Designing a minibinder against an AidB-like acyl-CoA dehydrogenase

Our target is the alkylation response protein AidB-like acyl-CoA dehydrogenase from Acetobacteraceae, or possibly one domain of it. The site is built mostly from helices, with some loops and a little strand, and it mixes nonpolar side chains with polar and charged ones.

Here is the target: MDFDLSSEQSMLAETATRWARDHYGALAQYQDAARQPAGFPAAQWGELGELGLLGLPWSEDEGGIGGGPVETMVVAEAFGRTLMPAPWLASVILAGGVARVAATPEQRATLAPGLIDGSARLAFAHGERQSRYDLTDVATTARRDGDGWVLDGAKTAV

And here is the starting binder, 65 residues forming two helices joined by a loop: SREEMIELLAEAADLLAEAFRAIEEAIKSDDEDDPETQRHLERARELIRRAAIALVKFQYLEQNS

Predicted starting complex, target first:
């Protein structure tokens, strides 16, 4: 099967590649980022929001760009090349995916605007010490943590 | 299915956690060209690629559920 990127998909890949190269083209930039409280310069999250990259998996009705698997892969490959330390894949795709699977429509409507514009950030707390994990049976909770949210799909049994 | 989506999300979470640990090892070095540093970076890239693939599979299932 012959796959070519659309103009829009190519522009996403180019945008992500350029941003990642500018900020994380060398190991020293990584080491500097790791010294930050968040593990990367906090202003960079807002920059990703301004580029539309935080809204990628969210529908246009929710304020995002309605990106799918192809868009996710092209951005992930661009960020992976430089090992970009801001948690785009973990927060936007993984934690965002957990939210869409587990959250009520009301919870989604509460979370999406801040996630898309970068004023808030999701994190998914997934611990190996949890013996069993079921996103649909365990109350997935969102709690405020500074300028962000933590999804805790854990283990609240006992 | 929903179970498959949950398994893919969990797989991605585990892979990303492992990738972060590999990056933490790599950034301890003073020398970017050190073979051991490069080995940790290569491992991190592979783990992230596998996580992205799992998440892409999740998104495919999400679209078709």

Every structure and every change in binding that follows is computed, and none is measured. A script chooses the edits, and each mutant is built on, and compared with, the best design so far, which we call the incumbent.

We begin with leucine 41 to phenylalanine, arginine 45 to glutamine and leucine 55 to arginine, which together seem to diminish predicted affinity severely. All three sit on the binder's second helix. Beforehand, positions 41 and 45 rest on the target's Leu83, while position 55 nestles among its Leu89, Ile93 and Leu94. The mutant cannot be placed reliably on the target, so we have no new contacts to read. A charge pushed into that greasy cluster is a plausible cause, though it is not tested alone. We keep the starting design.

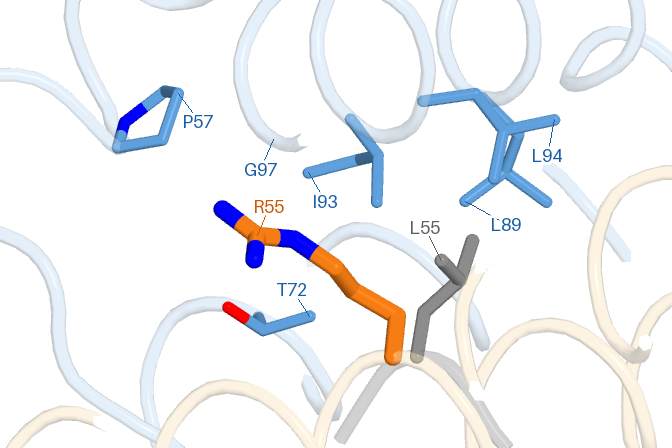
Leucine 55 to arginine near the target's Leu89, Ile93 and Leu94, with the old side chain gray, the new one orange and target residues blue. The close-ups each come from a single predicted structure, whose polar contacts are dashed; the text goes by what most predictions agree on, which may be fewer bonds.

With leucine 16 to glutamine, glutamate 62 to arginine and glutamine 63 to glutamate, predicted binding weakens. Position 16, on the first helix, still meets the target's Leu89 and Ala90, but now offers them a polar amide. Position 62, near the end of the second helix, trades a salt bridge with the target's Arg100 for a positive charge beside it, while position 63 stays against the target's Pro69. Either the amide or the repulsion could be costly, and we carry nothing forward.

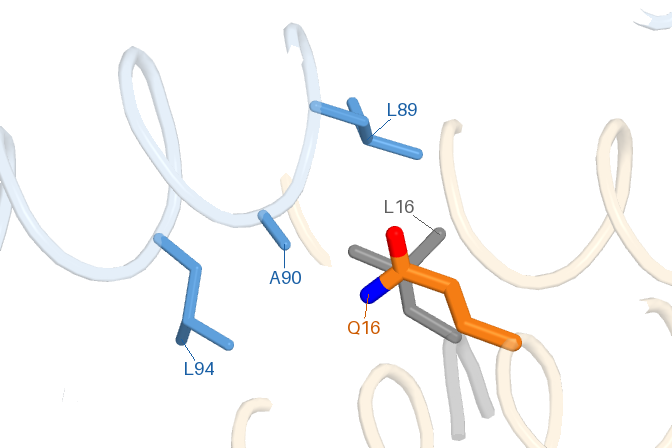
Leucine 16 to glutamine beside the target's Leu89, Ala90 and Leu94.

Valine 56 to alanine improves modelled binding. The valine, on the second helix, touches the target's Pro69, Thr72 and Met73, and the alanine lets go of Thr72. The binder's Gln63 also slips off Pro69, but its Ala52 and Ile53 now reach Met73, and Ala52 meets the target's Leu89. The smaller side chain probably lets this stretch of helix settle closer, so trimming one residue can help its neighbours. This mutant becomes the incumbent.

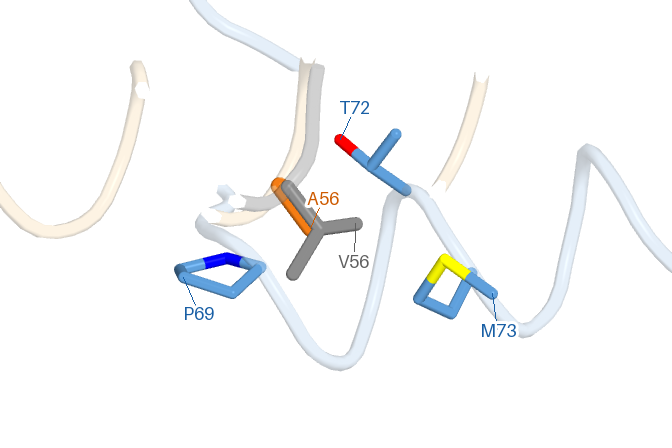
Valine 56 to alanine beside the target's Pro69, Thr72 and Met73.

If aspartate 14 to glutamate and leucine 41 to methionine are engineered into this binder, the target is expected to find it an essentially unchanged partner. Position 14 loses a faint contact with the target's His126. Methionine, nonpolar like leucine, takes over the packing against the target's Leu83. The binder's Ala44 joins it there, while its Ile23 and Ile27 lose packing around the target's Tyr30. These shifts may cancel, and the incumbent stays.

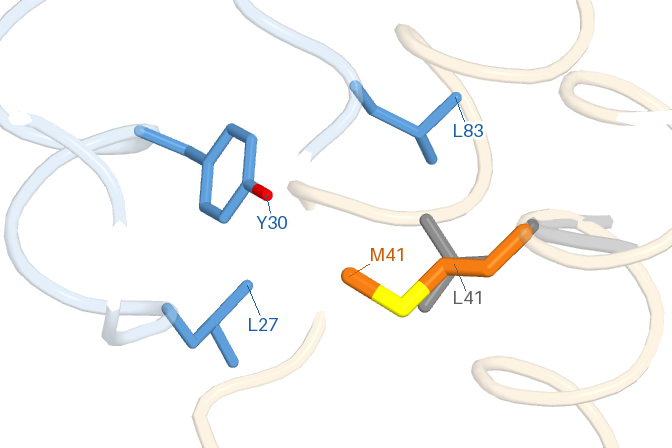
Leucine 41 to methionine near the target's Leu27, Tyr30 and Leu83.

Alanine 26 to tryptophan, leucine 55 to methionine and phenylalanine 58 to lysine seem to diminish computed affinity sharply. The tryptophan reaches the target's Leu27, Tyr30 and Leu83, where alanine had no lasting contact, and the methionine keeps leucine's partners. Position 58, however, gives up a ring lying over the target's Gly97 and Val101 and puts a positive charge near its Arg100. That is the most visible suspect, although the other edits may contribute. Added contacts alone do not make a better design, and we set this one aside.

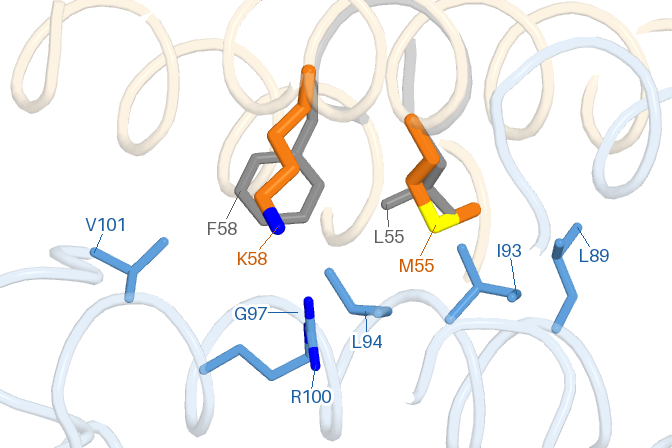
Leucine 55 to methionine and phenylalanine 58 to lysine near the target's Leu89, Ile93, Leu94, Gly97, Arg100 and Val101.

With alanine 26 to leucine and glutamine 59 to asparagine, predicted binding holds steady. A backbone hydrogen bond to the target's Gln31 passes from the binder's Ile27 to the new leucine. The shorter amide at position 59 loses its packing against the target's Thr72 but still hydrogen bonds to it, and stays against Gly68 and Pro69. It looks like an even trade, so neither edit is kept.

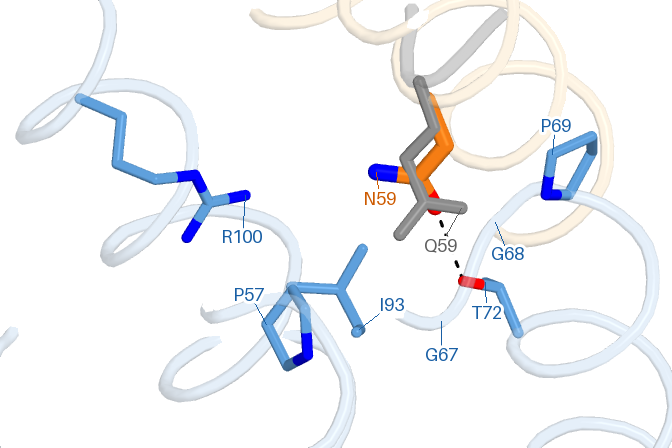
Glutamine 59 to asparagine beside the target's Gly68, Pro69 and Thr72.

Isoleucine 23 to methionine, paired with leucine 41 to phenylalanine, improves computed binding. Beforehand, position 23 on the first helix touches the target's Tyr30, and position 41 on the second touches its Leu83. Afterwards, each touches both. The longer methionine and the broad ring plausibly join separate contacts into one hydrophobic patch. We cannot divide the credit, and both edits enter the incumbent.

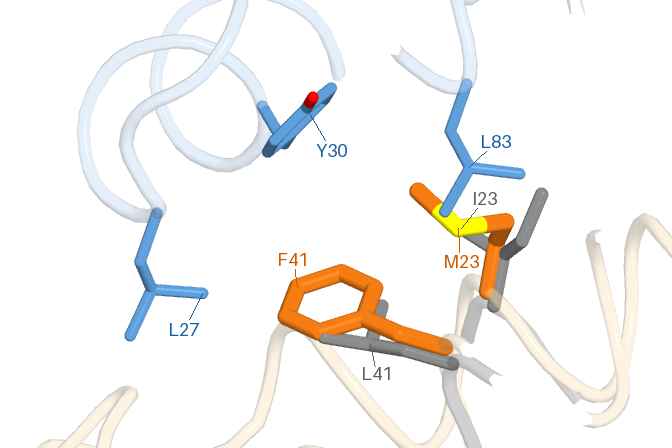
Isoleucine 23 to methionine and leucine 41 to phenylalanine near the target's Leu27, Tyr30 and Leu83.

If we now engineer in glutamate 3 to arginine, alanine 10 to leucine and phenylalanine 41 to methionine, the target is predicted to find the binder a tighter partner. Position 3 has no stable contact in either form. Position 10, on the first helix, moves from the target's Tyr133 to its Phe124, offering that ring a larger nonpolar surface. Position 41 keeps the target's Leu83 and exchanges Tyr30 for Leu27. Better hydrophobic fit at either place could explain the gain, and a longer-range effect of charge is possible too. All three edits go forward.

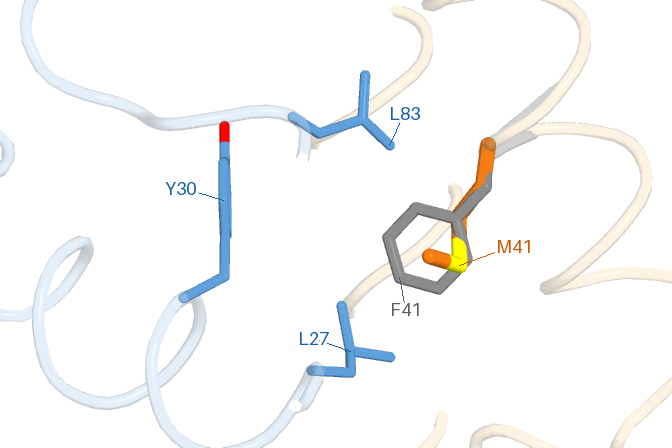
Phenylalanine 41 to methionine near the target's Leu27, Tyr30 and Leu83.

Glutamate 32 to aspartate, alanine 52 to glutamate and leucine 55 to valine seem to diminish modelled affinity greatly. In the binder's loop, aspartate preserves both the packing against the target's Leu27 and the hydrogen bond to its backbone. Position 52, which touched only the target's Met73, now extends to Ala76 and Glu77, bringing acid up against acid. The shorter valine at 55 no longer reaches the target's Leu94. Repulsion and lost packing may both matter, and the incumbent stands.

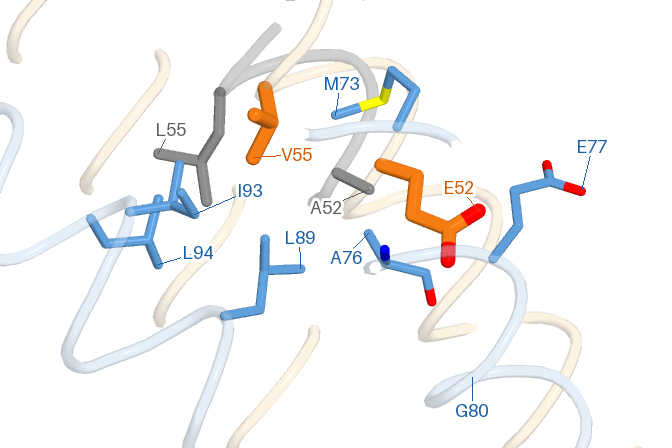
Alanine 52 to glutamate and leucine 55 to valine near the target's Met73, Ala76, Glu77, Leu89, Ile93 and Leu94.

With isoleucine 48 to valine and glutamate 62 to lysine, computed binding weakens. Position 48, on the second helix, only grazes the target's Leu83 and Leu89 either way. Position 62 loses its salt bridge and hardly meets the target's Arg100, and a new salt bridge from the binder's Arg3 to the target's Asp134 does not rescue the mutant. As with arginine earlier, a positive charge at 62 accompanies a loss, suggesting that it suits Arg100 poorly. We drop both edits.

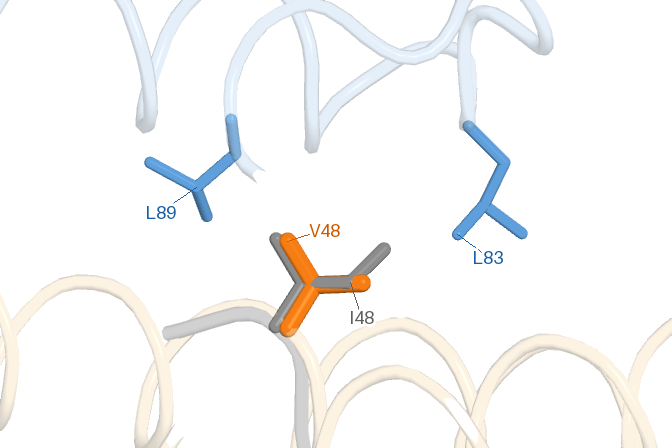
Isoleucine 48 to valine near the target's Leu83 and Leu89.

The combination of arginine 2 to lysine, leucine 16 to lysine and glutamate 32 to leucine weakens predicted binding. Positions 2 and 32 still lie against the target's Val101 and Leu27, respectively, but no longer hydrogen bond to their backbones. Lysine at 16 largely withdraws from the target's Leu89 and Ala90, perhaps because that nonpolar surface cannot replace the water around a charge. This mutant cannot separate those losses, and we leave it behind.

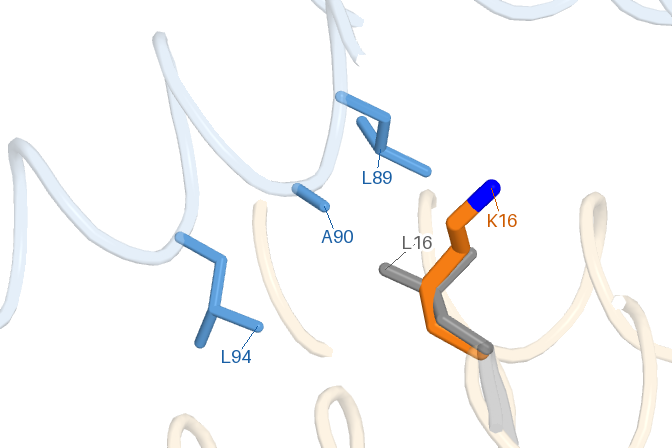
Leucine 16 to lysine near the target's Leu89, Ala90 and Leu94.

If arginine 45 to lysine is engineered in, the target is expected to find much the same partner. Lysine reproduces the hydrogen bond to the backbone of the target's Arg81 and the packing against its Leu83. Both side chains offer a long stem with a positive, hydrogen-donating tip, which apparently suffices. We keep the arginine.

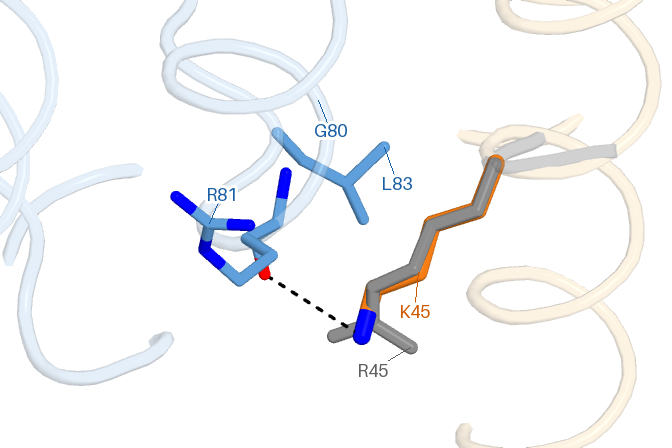
Arginine 45 to lysine beside the target's Gly80, Arg81 and Leu83.

Arginine 2 to glutamine seems to leave predicted affinity intact. At the start of the first helix, glutamine loses the hydrogen bond to the backbone of the target's Val101, but still leans on that residue and also reaches Thr136. So the bond looks dispensable, or at least replaceable, which hints that its loss was not the main trouble in the mutant with lysines at 2 and 16. The incumbent is unchanged.

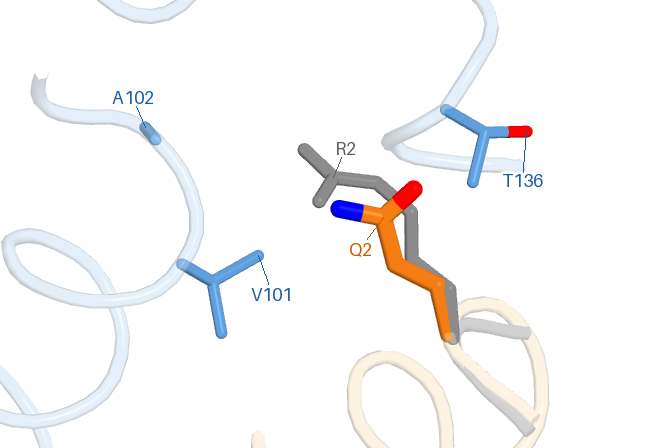
Arginine 2 to glutamine near the target's Val101, Ala102 and Thr136.

With leucine 16 to phenylalanine and glutamate 32 to aspartate, modelled binding weakens drastically. The ring keeps the target's Leu89 and Ala90 and adds Ala86 and Leu94, while the aspartate stays against the target's Leu27 without the hydrogen bond. Elsewhere, the binder's Met41 leaves Leu27, and its Arg45 comes off the target's Leu83. One reading is that the ring is too bulky and shifts how the binder sits, though the loop edit may share the blame. Neither is kept.

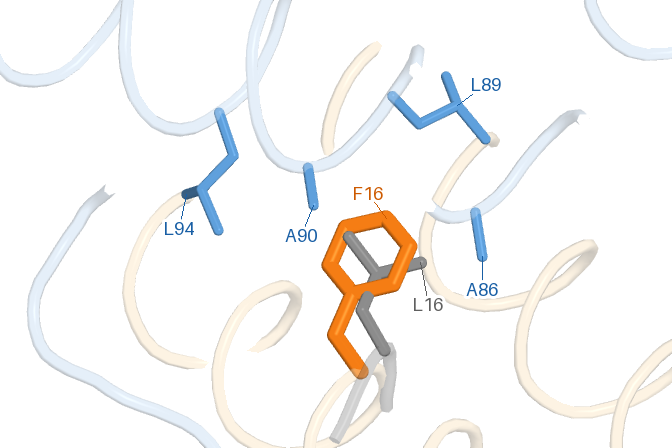
Leucine 16 to phenylalanine beside the target's Ala86, Leu89, Ala90 and Leu94.

Glutamate 32 to alanine has no appreciable effect on computed binding. Alanine still touches the target's Leu27, although its side chain cannot make the hydrogen bond. Here that bond is removed in isolation, and it appears to be worth little. This points more firmly to position 16 in the mutants that changed both places. The incumbent keeps its glutamate.

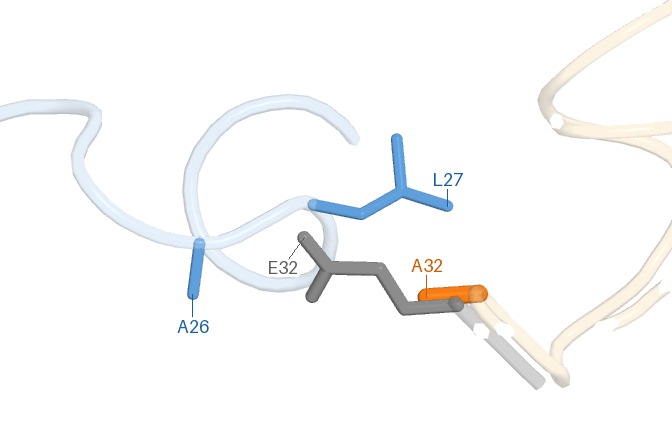
Glutamate 32 to alanine beside the target's Ala26 and Leu27.

If glutamine 63 to tyrosine is engineered in, the target is predicted to find the binder an equivalent partner. Glutamine, at the tip of the second helix, merely brushes the target's Gly67, Gly68 and Pro69, and tyrosine finds no lasting contact. There is probably little to lose at this edge, and we stay with glutamine.

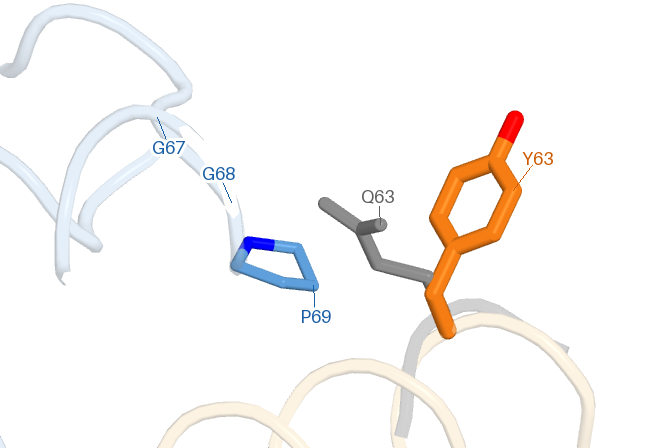
Glutamine 63 to tyrosine near the target's Gly67, Gly68 and Pro69.

Glutamate 24 to arginine seems to leave modelled affinity intact. Neither side chain, on the first helix, holds a contact with the target. Reversing a charge presumably matters little when no partner is near, and the incumbent remains.

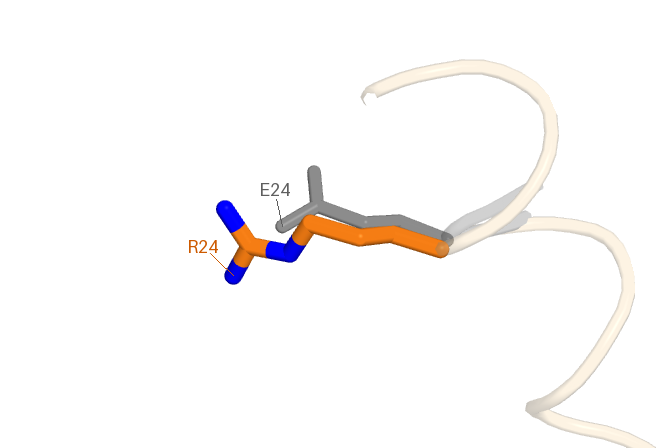
Glutamate 24 to arginine, with no target residue close enough to be drawn.

With isoleucine 6 to methionine and glutamate 62 to histidine, predicted binding holds steady. Methionine takes isoleucine's place against the target's Leu135. Histidine gives up the salt bridge but lies against the target's Arg100. This refines our view of position 62: unless the methionine is compensating, a mostly neutral residue will serve, and avoiding positive charge may matter more than keeping the bridge. Neither edit is adopted.

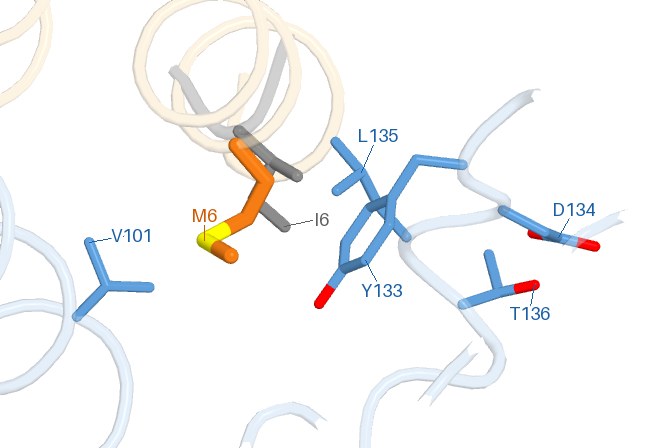
Isoleucine 6 to methionine near the target's Val101, Leu135 and Thr136.

Leucine 10 to phenylalanine has essentially no effect on predicted binding. The ring keeps leucine's contact with the target's Phe124 and adds His126. The contacts do not explain why that brings no gain, although leucine may already cover the useful surface. We keep the leucine.

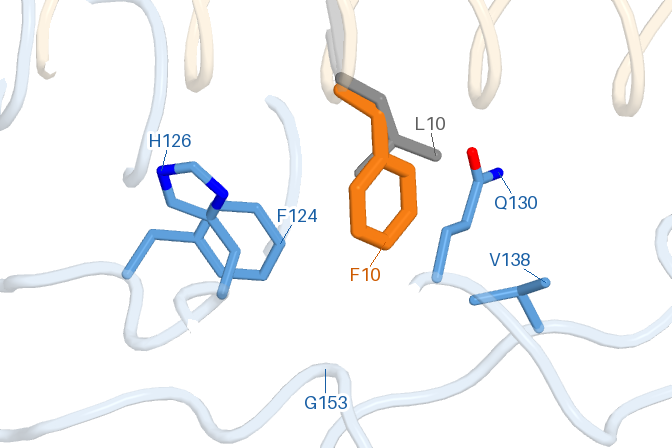
Leucine 10 to phenylalanine beside the target's Phe124 and His126.

The best design overall is therefore the eighth mutant. Relative to the start, it carries glutamate 3 to arginine, alanine 10 to leucine, isoleucine 23 to methionine, leucine 41 to methionine and valine 56 to alanine. It is predicted to bind far better than the starting design, and its interface is modelled with confidence.

Here is its sequence: SRREMIELLLEAADLLAEAFRAMEEAIKSDDEDDPETQRHMERARELIRRAAIALAKFQYLEQNS

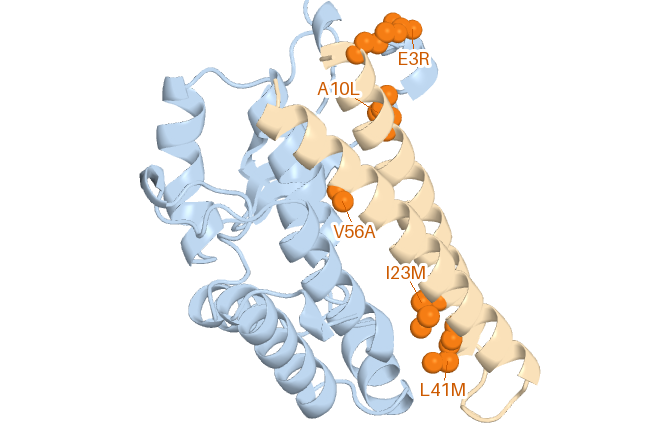
The whole final complex, with the target pale blue, the binder pale orange and side chains that differ from the start as orange spheres.

So what does this target want from a binder? The predictions favor a well-fitted hydrophobic centre, with binder leucines at 16 and 55 against the target's Leu89, Ala90, Ile93 and Leu94, and phenylalanine at 58 over its Gly97 and Val101. Every mutant that alters one of these fares worse, though always in company with other edits. Facing the target's Met73, the predictions favor small side chains: alanine at 56, the one gain traced to a single edit, and probably alanine at 52. On the flanks, they favor sizeable nonpolar residues, with methionines at 23 and 41 on the target's Leu27, Tyr30 and Leu83, and leucine or phenylalanine at 10 on its Phe124.

The polar contacts look more forgiving, with glutamine tolerated at binder position 2, alanine at 32, lysine at 45 and asparagine at 59. What the predictions suggest avoiding is polarity or extra bulk at 16, a charged or shortened side chain at 55, an acid at 52 beside the target's Glu77, and a positive charge at 58 or 62 beside its Arg100.